Researcher: The target is allophycocyanin subunit beta-18 from Aglaothamnion neglectum: MQDTITNILNKYDLTGKYLDNNALTQITTYLNTALQRLEVVEIIQSQSSKIIKEAAARMYSEQPELLRPGGNSYTTRKYAMCLRDIEYYLRYATYAIIAGNNDILNERVLDGLKDTYNSLNVPIAPTVRSIQIMEEIIHNEISKQDLKIIKKSIISEPFDHMIQNLSEQDI

The starting minibinder is: GARERRKRELTDALVFHLVEFTTLTGKVVAAVDSGDKPAASAFEKAAKTTAYEFLSLVEQLREVLA

Predicted complex (target, then binder):
């Protein structure tokens, strides 16, 4: 978001200290997209607790073995850690939506995550599933509120990025 | 002249609103990070207001450039 504006201003500042019609069009396009990003962020923030709880409940309904003896979420502590991780992914997806790019996800969430999960014997598939469910919940909420035409890619880009990155492990 | 001064004034106003918008969106990120939902909502509303003011100034500058 700020990098895009900085690039536009640097490009035209060097040529005459004024903004021409081409620059105004680029900035207008940027701001209209940014307004849509802020609408999505507002919805996520207003419903974050619901999104997290529903994603966990649906994931465990599909994979009840995770809550049984030997399962990766069996203890109260491991269950709480799963909820904390789901909240963490939602938070950083929200940051990526505000920023308009996935760099923060690469740096803070995805770097080394698969190696960490493997070393702890934590299965990756439940994490991928919880991220998929959160994406579905957010899309459904946008549809329920009959909001203006919001590009679905604004919602999908950060979630799909995490899903694809985590799903690329060779077997 | 007067036209050149008006173009500079409008450009300076547009740059100010762009910087303010990025500052406000940065404050949204900080509020989200701290879990302060009322602050995030307030900064989001302020950012939207700033963006609409910017779009109004765009129309004024386009008229001067025409």

Modeller: All the structures and binding outcomes here are computed predictions, not measurements.

Researcher: Binder Val29 rests against target Tyr95 and Ile98. Does V29L increase binding, decrease it or leave it unchanged?

Modeller: Predicted binding increases greatly, and this design becomes the current lead. Leu29 keeps both contacts and also reaches target Ala99. Its extra carbon probably fills this hydrophobic patch better, and leucine generally suits a helix better than valine.

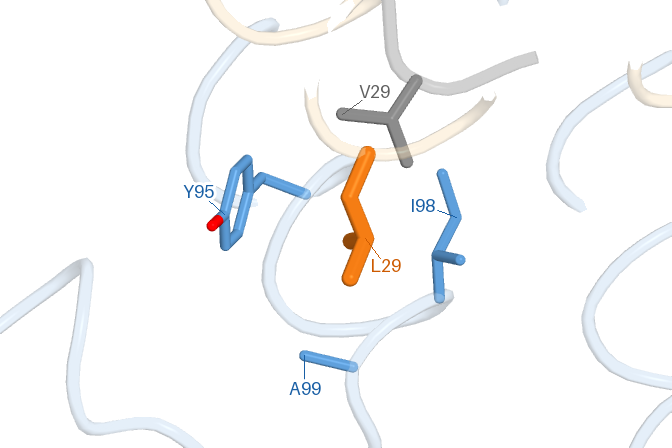
V29L beside target Tyr95, Ile98 and Ala99, with the old side chain gray, the new one orange and target residues blue. Only one of the repeated predictions is pictured each time, with dashes for its possible hydrogen bonds; a bond that most other predictions lack is treated as absent in the text.

Researcher: Binder Lys7 lies against target Tyr18. Might K7I weaken binding?

Modeller: It is predicted to be about equivalent, so the current lead stands. Ile7 touches the same ring, suggesting that lysine's carbon chain already serves as well.

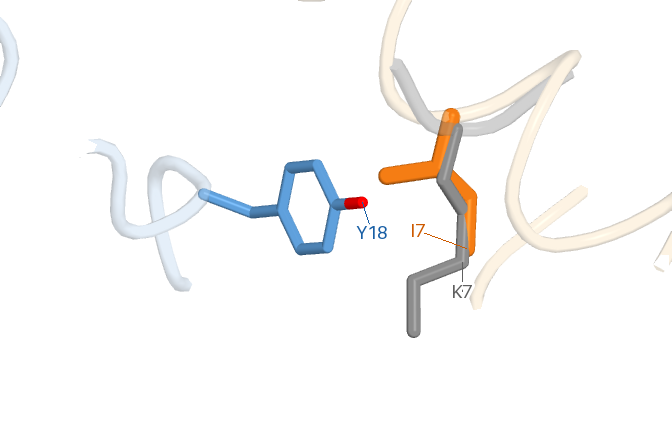
K7I beside target Tyr18.

Researcher: Binder Phe21 sits among target Tyr30, Leu31, Ala34 and Leu38. Is F21W predicted to bind more strongly?

Modeller: No, it appears comparable, and Phe21 stays. Tryptophan keeps those neighbours and hydrogen-bonds to target Tyr30. The patch seems to accept a larger ring without rewarding it.

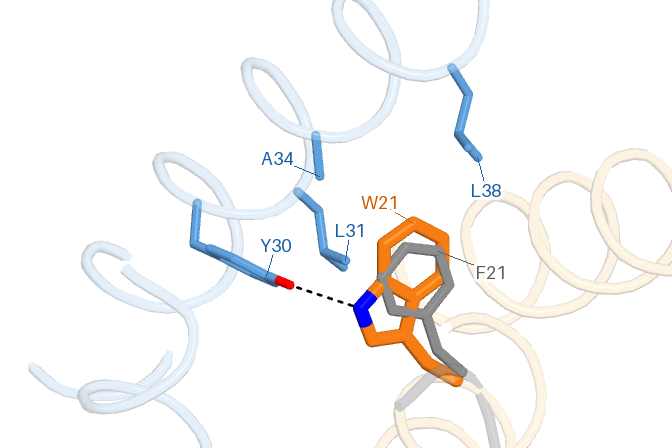
F21W among target Tyr30, Leu31, Ala34 and Leu38.

Researcher: Binder Lys37 touches target Gln45, and binder Glu44 lies near target Glu42. Binder Lys48 meets target Leu35 and Leu38 and forms salt bridges with Glu39 and Glu42, while binder Arg62 contacts target Asn21, Leu24 and Thr25. How would you classify K37H, E44A, K48R and R62E together?

Modeller: Predicted binding is essentially unchanged, so none is kept. His37 hydrogen-bonds to target Gln45 and Glu87, Ala44 removes a like-charge pairing, and Arg48 retains the salt bridges, but Glu62 has no stable partner. Gains and losses may cancel.

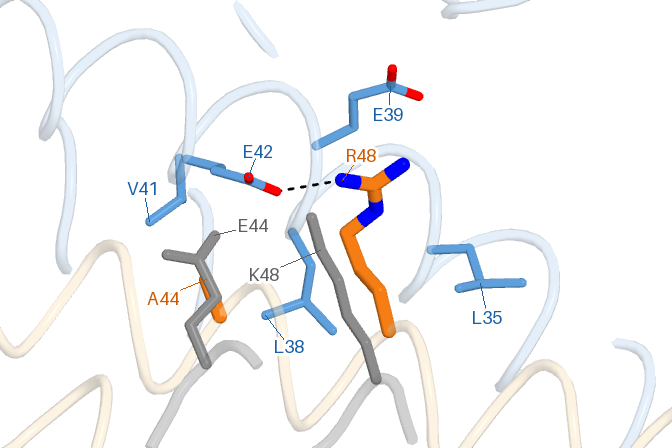
K48R and E44A near target Leu35, Leu38, Glu39, Val41 and Glu42.

Researcher: Binder Leu18 nestles against target Ile5, Leu9 and Ile27, and binder Lys7, Phe21 and Lys48 sit as described. Would combining K7E, L18Q, F21Y and K48I give a weaker binder?

Modeller: Yes, far weaker by prediction, and the design is dropped. Glu7 still meets target Tyr18, but Gln18 trades target Leu9 and Ile27 for a hydrogen bond to Thr6. Tyr21 retains only target Leu38, and Ile48 cannot form salt bridges. Lost hydrophobic contact and charge pairing may both contribute, though no single change can be blamed.

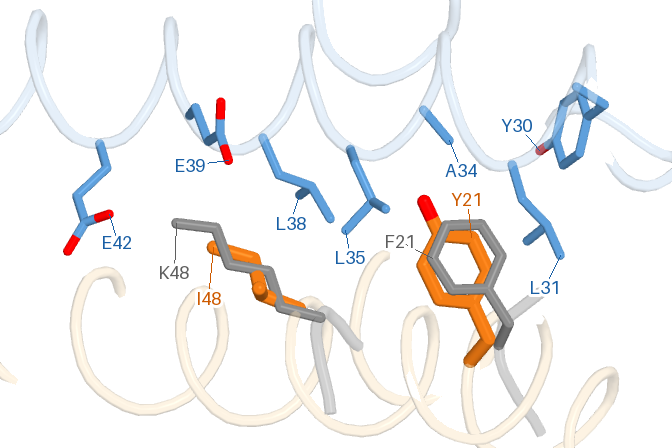
K48I and F21Y with target Tyr30, Leu31, Leu35, Leu38, Glu39 and Glu42.

Researcher: Binder Leu55 touches target Thr28, and binder Leu65 grazes target Leu19, Asn21 and Leu24. Do L55W and L65V, together with K7Y and R62Y, strengthen predicted binding?

Modeller: No, it appears far weaker, and the current lead stays. The binder cannot be placed reliably on the target, so contacts cannot explain the result.

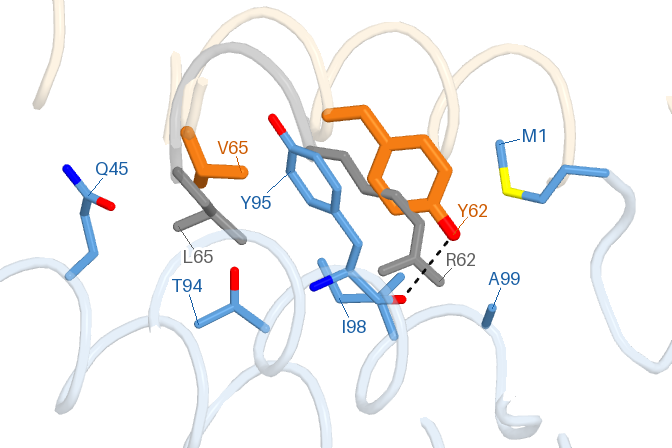
R62Y and L65V, with the old binder laid onto the new pose, near target Met1, Gln45, Thr94, Tyr95, Ile98 and Ala99.

Researcher: Back to binder Phe21, amid target Tyr30, Leu31, Ala34 and Leu38. Does F21Y alone raise binding, lower it or make no difference?

Modeller: It lowers predicted binding and is not kept. Tyr21 touches target Ile5 and Leu31, losing the rest of the patch. Since tryptophan is tolerated, size is an unlikely cause. More plausibly, the hydroxyl at the ring's tip fits poorly in these largely nonpolar surroundings.

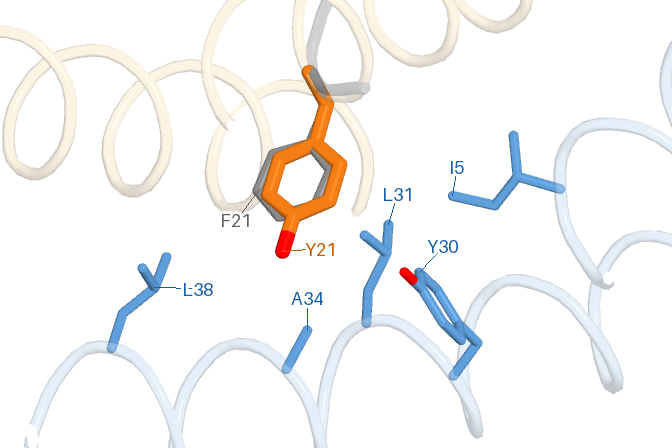
F21Y among target Ile5, Tyr30, Leu31, Ala34 and Leu38.

Researcher: Binder Arg62 hydrogen-bonds to target Asn21 and Thr25 and leans on Leu24. I wonder whether R62N weakens binding.

Modeller: Yes, the prediction is weaker, so Arg62 stays. Asn62 makes no lasting contact, probably because it is too short. Glutamate also loses these contacts in the earlier, comparable design, where the accompanying changes may compensate.

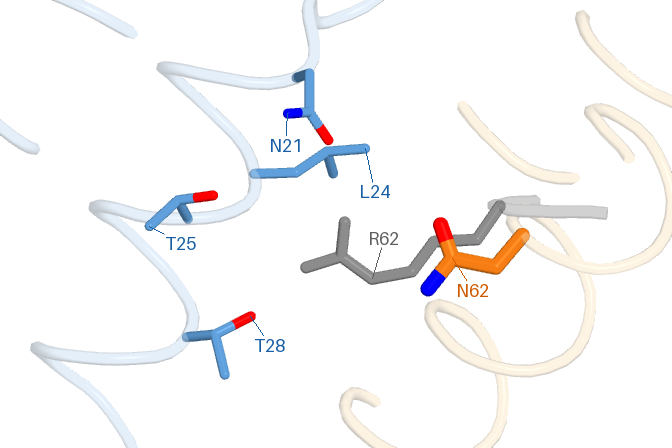
R62N beside target Asn21, Leu24, Thr25 and Thr28.

Researcher: Binder Glu44 holds its negative charge close to target Glu42. Is E44I expected to bind more strongly?

Modeller: Yes, it appears stronger and becomes the current lead, retaining V29L. Ile44 lies against target Leu38 and Glu42, likely replacing repulsion with nonpolar contact. The design containing E44A shows no net gain, so removing the charge may not suffice, though its other changes cloud the comparison.

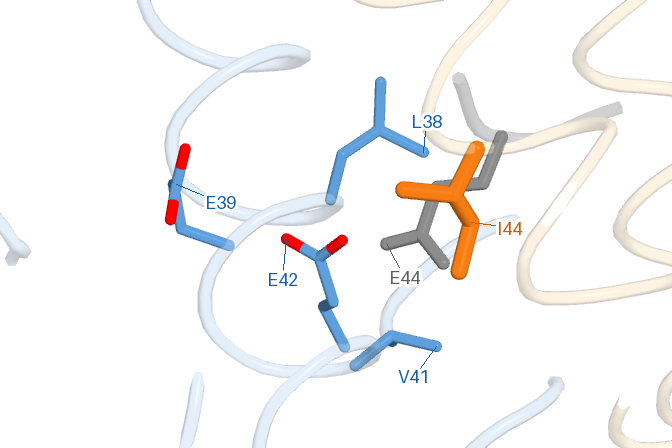
E44I beside target Leu38, Glu39, Val41 and Glu42.

Researcher: Binder Val28 touches target Ile98, and binder Phe54 covers target Ile27 and Leu31. Binder Leu18 and Lys48 have their earlier partners. What is the effect of L18Y, V28I, K48W and F54S together?

Modeller: Computed binding is about unchanged, and none is carried forward. Tyr18 meets target Ile5, Leu9 and Tyr30 and hydrogen-bonds to the Gln2 backbone, while Ile28 keeps target Ile98. Trp48 stays against target Leu35 and Leu38 without salt bridges, and Ser54 retains only target Leu31. The new aromatic contacts may offset the losses.

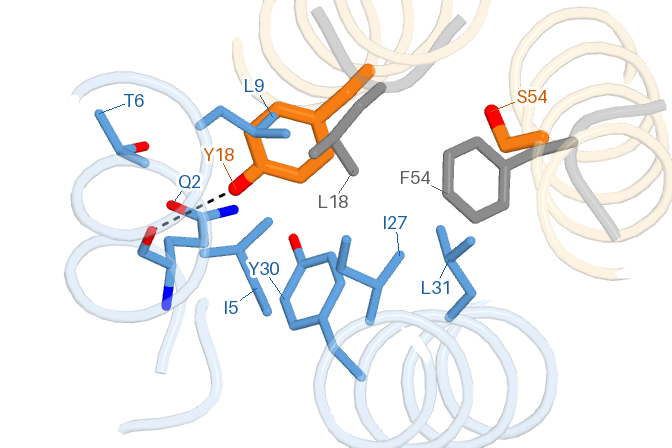
L18Y and F54S with target Gln2, Ile5, Leu9, Ile27, Tyr30 and Leu31.

Researcher: Binder Thr22 only brushes target Gln2 and Ile5. Could T22R make binding weaker?

Modeller: Not weaker, just equivalent in the prediction, so the current lead holds. Arg22 lies against target Ile5 and makes a backbone hydrogen bond with Gln2. Meanwhile, binder Lys48 loses its salt bridge to target Glu39, perhaps cancelling any benefit.

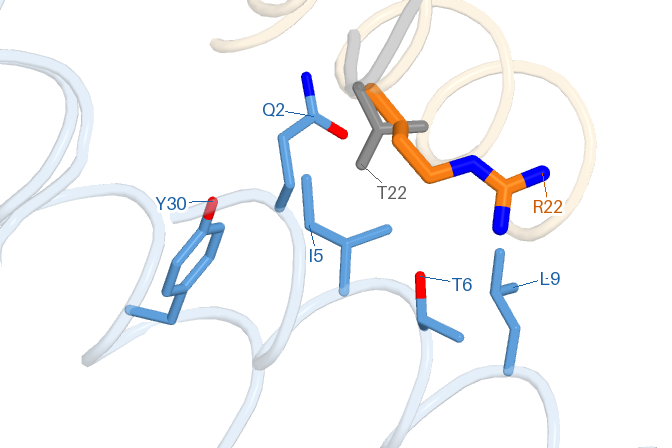
T22R near target Gln2, Ile5, Thr6, Leu9 and Tyr30.

Researcher: Binder Asp33 has hydrogen bonds with target Arg91 and Tyr92, contact with Tyr95 and a salt bridge to Arg108. Is D33G predicted to bind more tightly?

Modeller: No, it appears comparable, leaving the current lead in place. Gly33 merely skims target Arg91, Tyr92 and Tyr95. Aspartate's polar bonds may only just repay the cost of shedding its surrounding water.

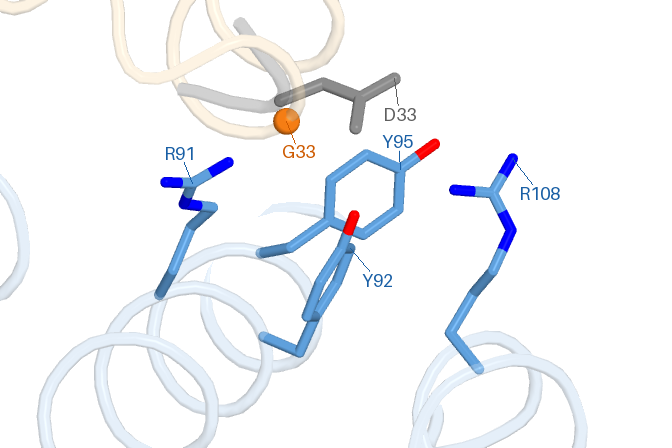
D33G beside target Arg91, Tyr92, Tyr95 and Arg108.

Researcher: Binder Leu29 contacts target Tyr95, Ile98 and Ala99. With L29F, is binding increased, decreased or unchanged?

Modeller: Decreased, according to the prediction, so Leu29 stays. Phe29 exchanges target Ala99 for Ile104, while binder Val28 and Val32 lose target Ile98 and Thr94, respectively. The ring probably displaces its neighbours: valine seems too small here and phenylalanine too bulky.

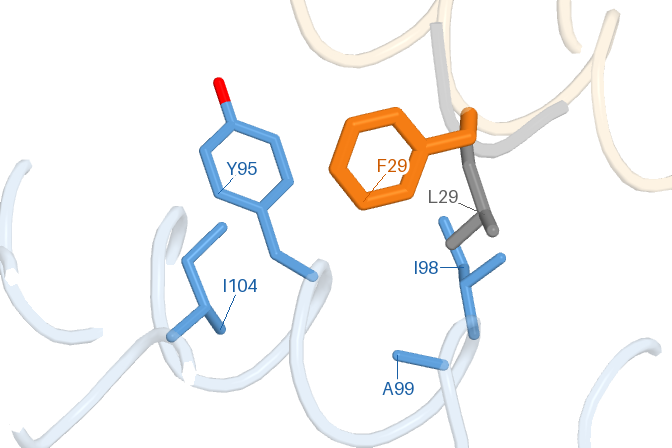
L29F among target Tyr95, Ile98, Ala99 and Ile104.

Researcher: Binder Val19 has no consistent target partner, and binder Thr22, Asp33 and Phe54 sit as before. Might V19R, T22R, D33G and F54I together weaken binding?

Modeller: It is predicted to be stronger, in fact, and this becomes the current lead. Arg19 lies along target Leu9 and forms a salt bridge with Asp13. Arg22 touches target Ile5 and hydrogen-bonds to Thr6. Gly33 makes little contact, and Ile54 keeps target Leu31. T22R and D33G are each neutral alone, so the new salt bridge is a plausible contributor, but no design separates V19R from F54I or from a joint effect.

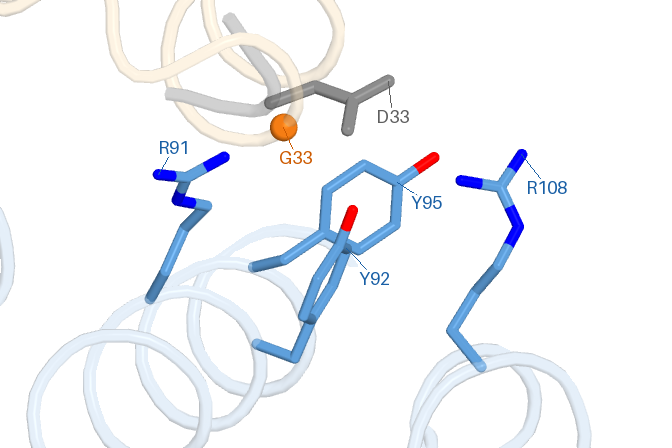
D33G, one of the combined changes, with target Arg91, Tyr92, Tyr95 and Arg108.

Researcher: Which design is best overall?

Modeller: The one carrying V19R, T22R, V29L, D33G, E44I and F54I, which has a confidently modelled interface and is predicted to bind far better than the start: GARERRKRELTDALVFHLREFRTLTGKVLAAVGSGDKPAASAFIKAAKTTAYEILSLVEQLREVLA

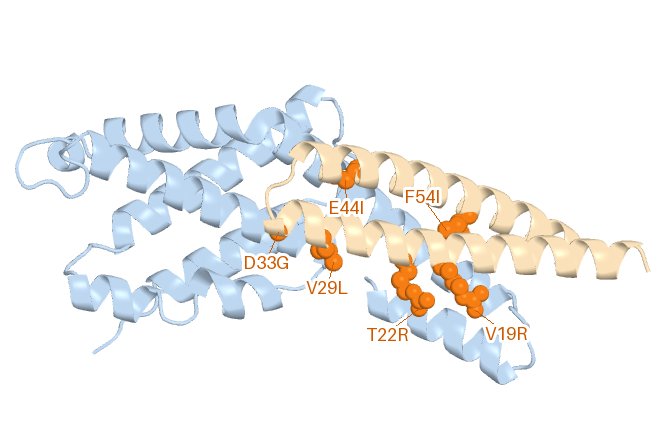
The whole final complex, with the target pale blue, the binder pale orange and side chains that differ from the start as orange spheres.

Researcher: What does this target want from a binder?

Modeller: The predictions favor well-fitted hydrophobic side chains along both binder helices. The clearest preferences are leucine at 29, against target Tyr95, Ile98 and Ala99, and isoleucine at 44, against target Leu38, Val41 and Glu42. Binder position 21 suits phenylalanine or tryptophan, and nearby Leu18 covers target Ile5, Leu9 and Ile27.

Around that core, they favor arginine at binder position 62, reaching target Leu24 and Thr25. The best design also pairs binder Arg19 with target Asp13, and binder Lys48 with target Glu39 and Glu42, although neither pairing is tested alone. The polar bonds of binder Asp33 appear dispensable.

On the binder, the predictions argue against valine or phenylalanine at 29, tyrosine at 21, a short asparagine at 62, and a glutamate at 44 facing the target's own Glu42.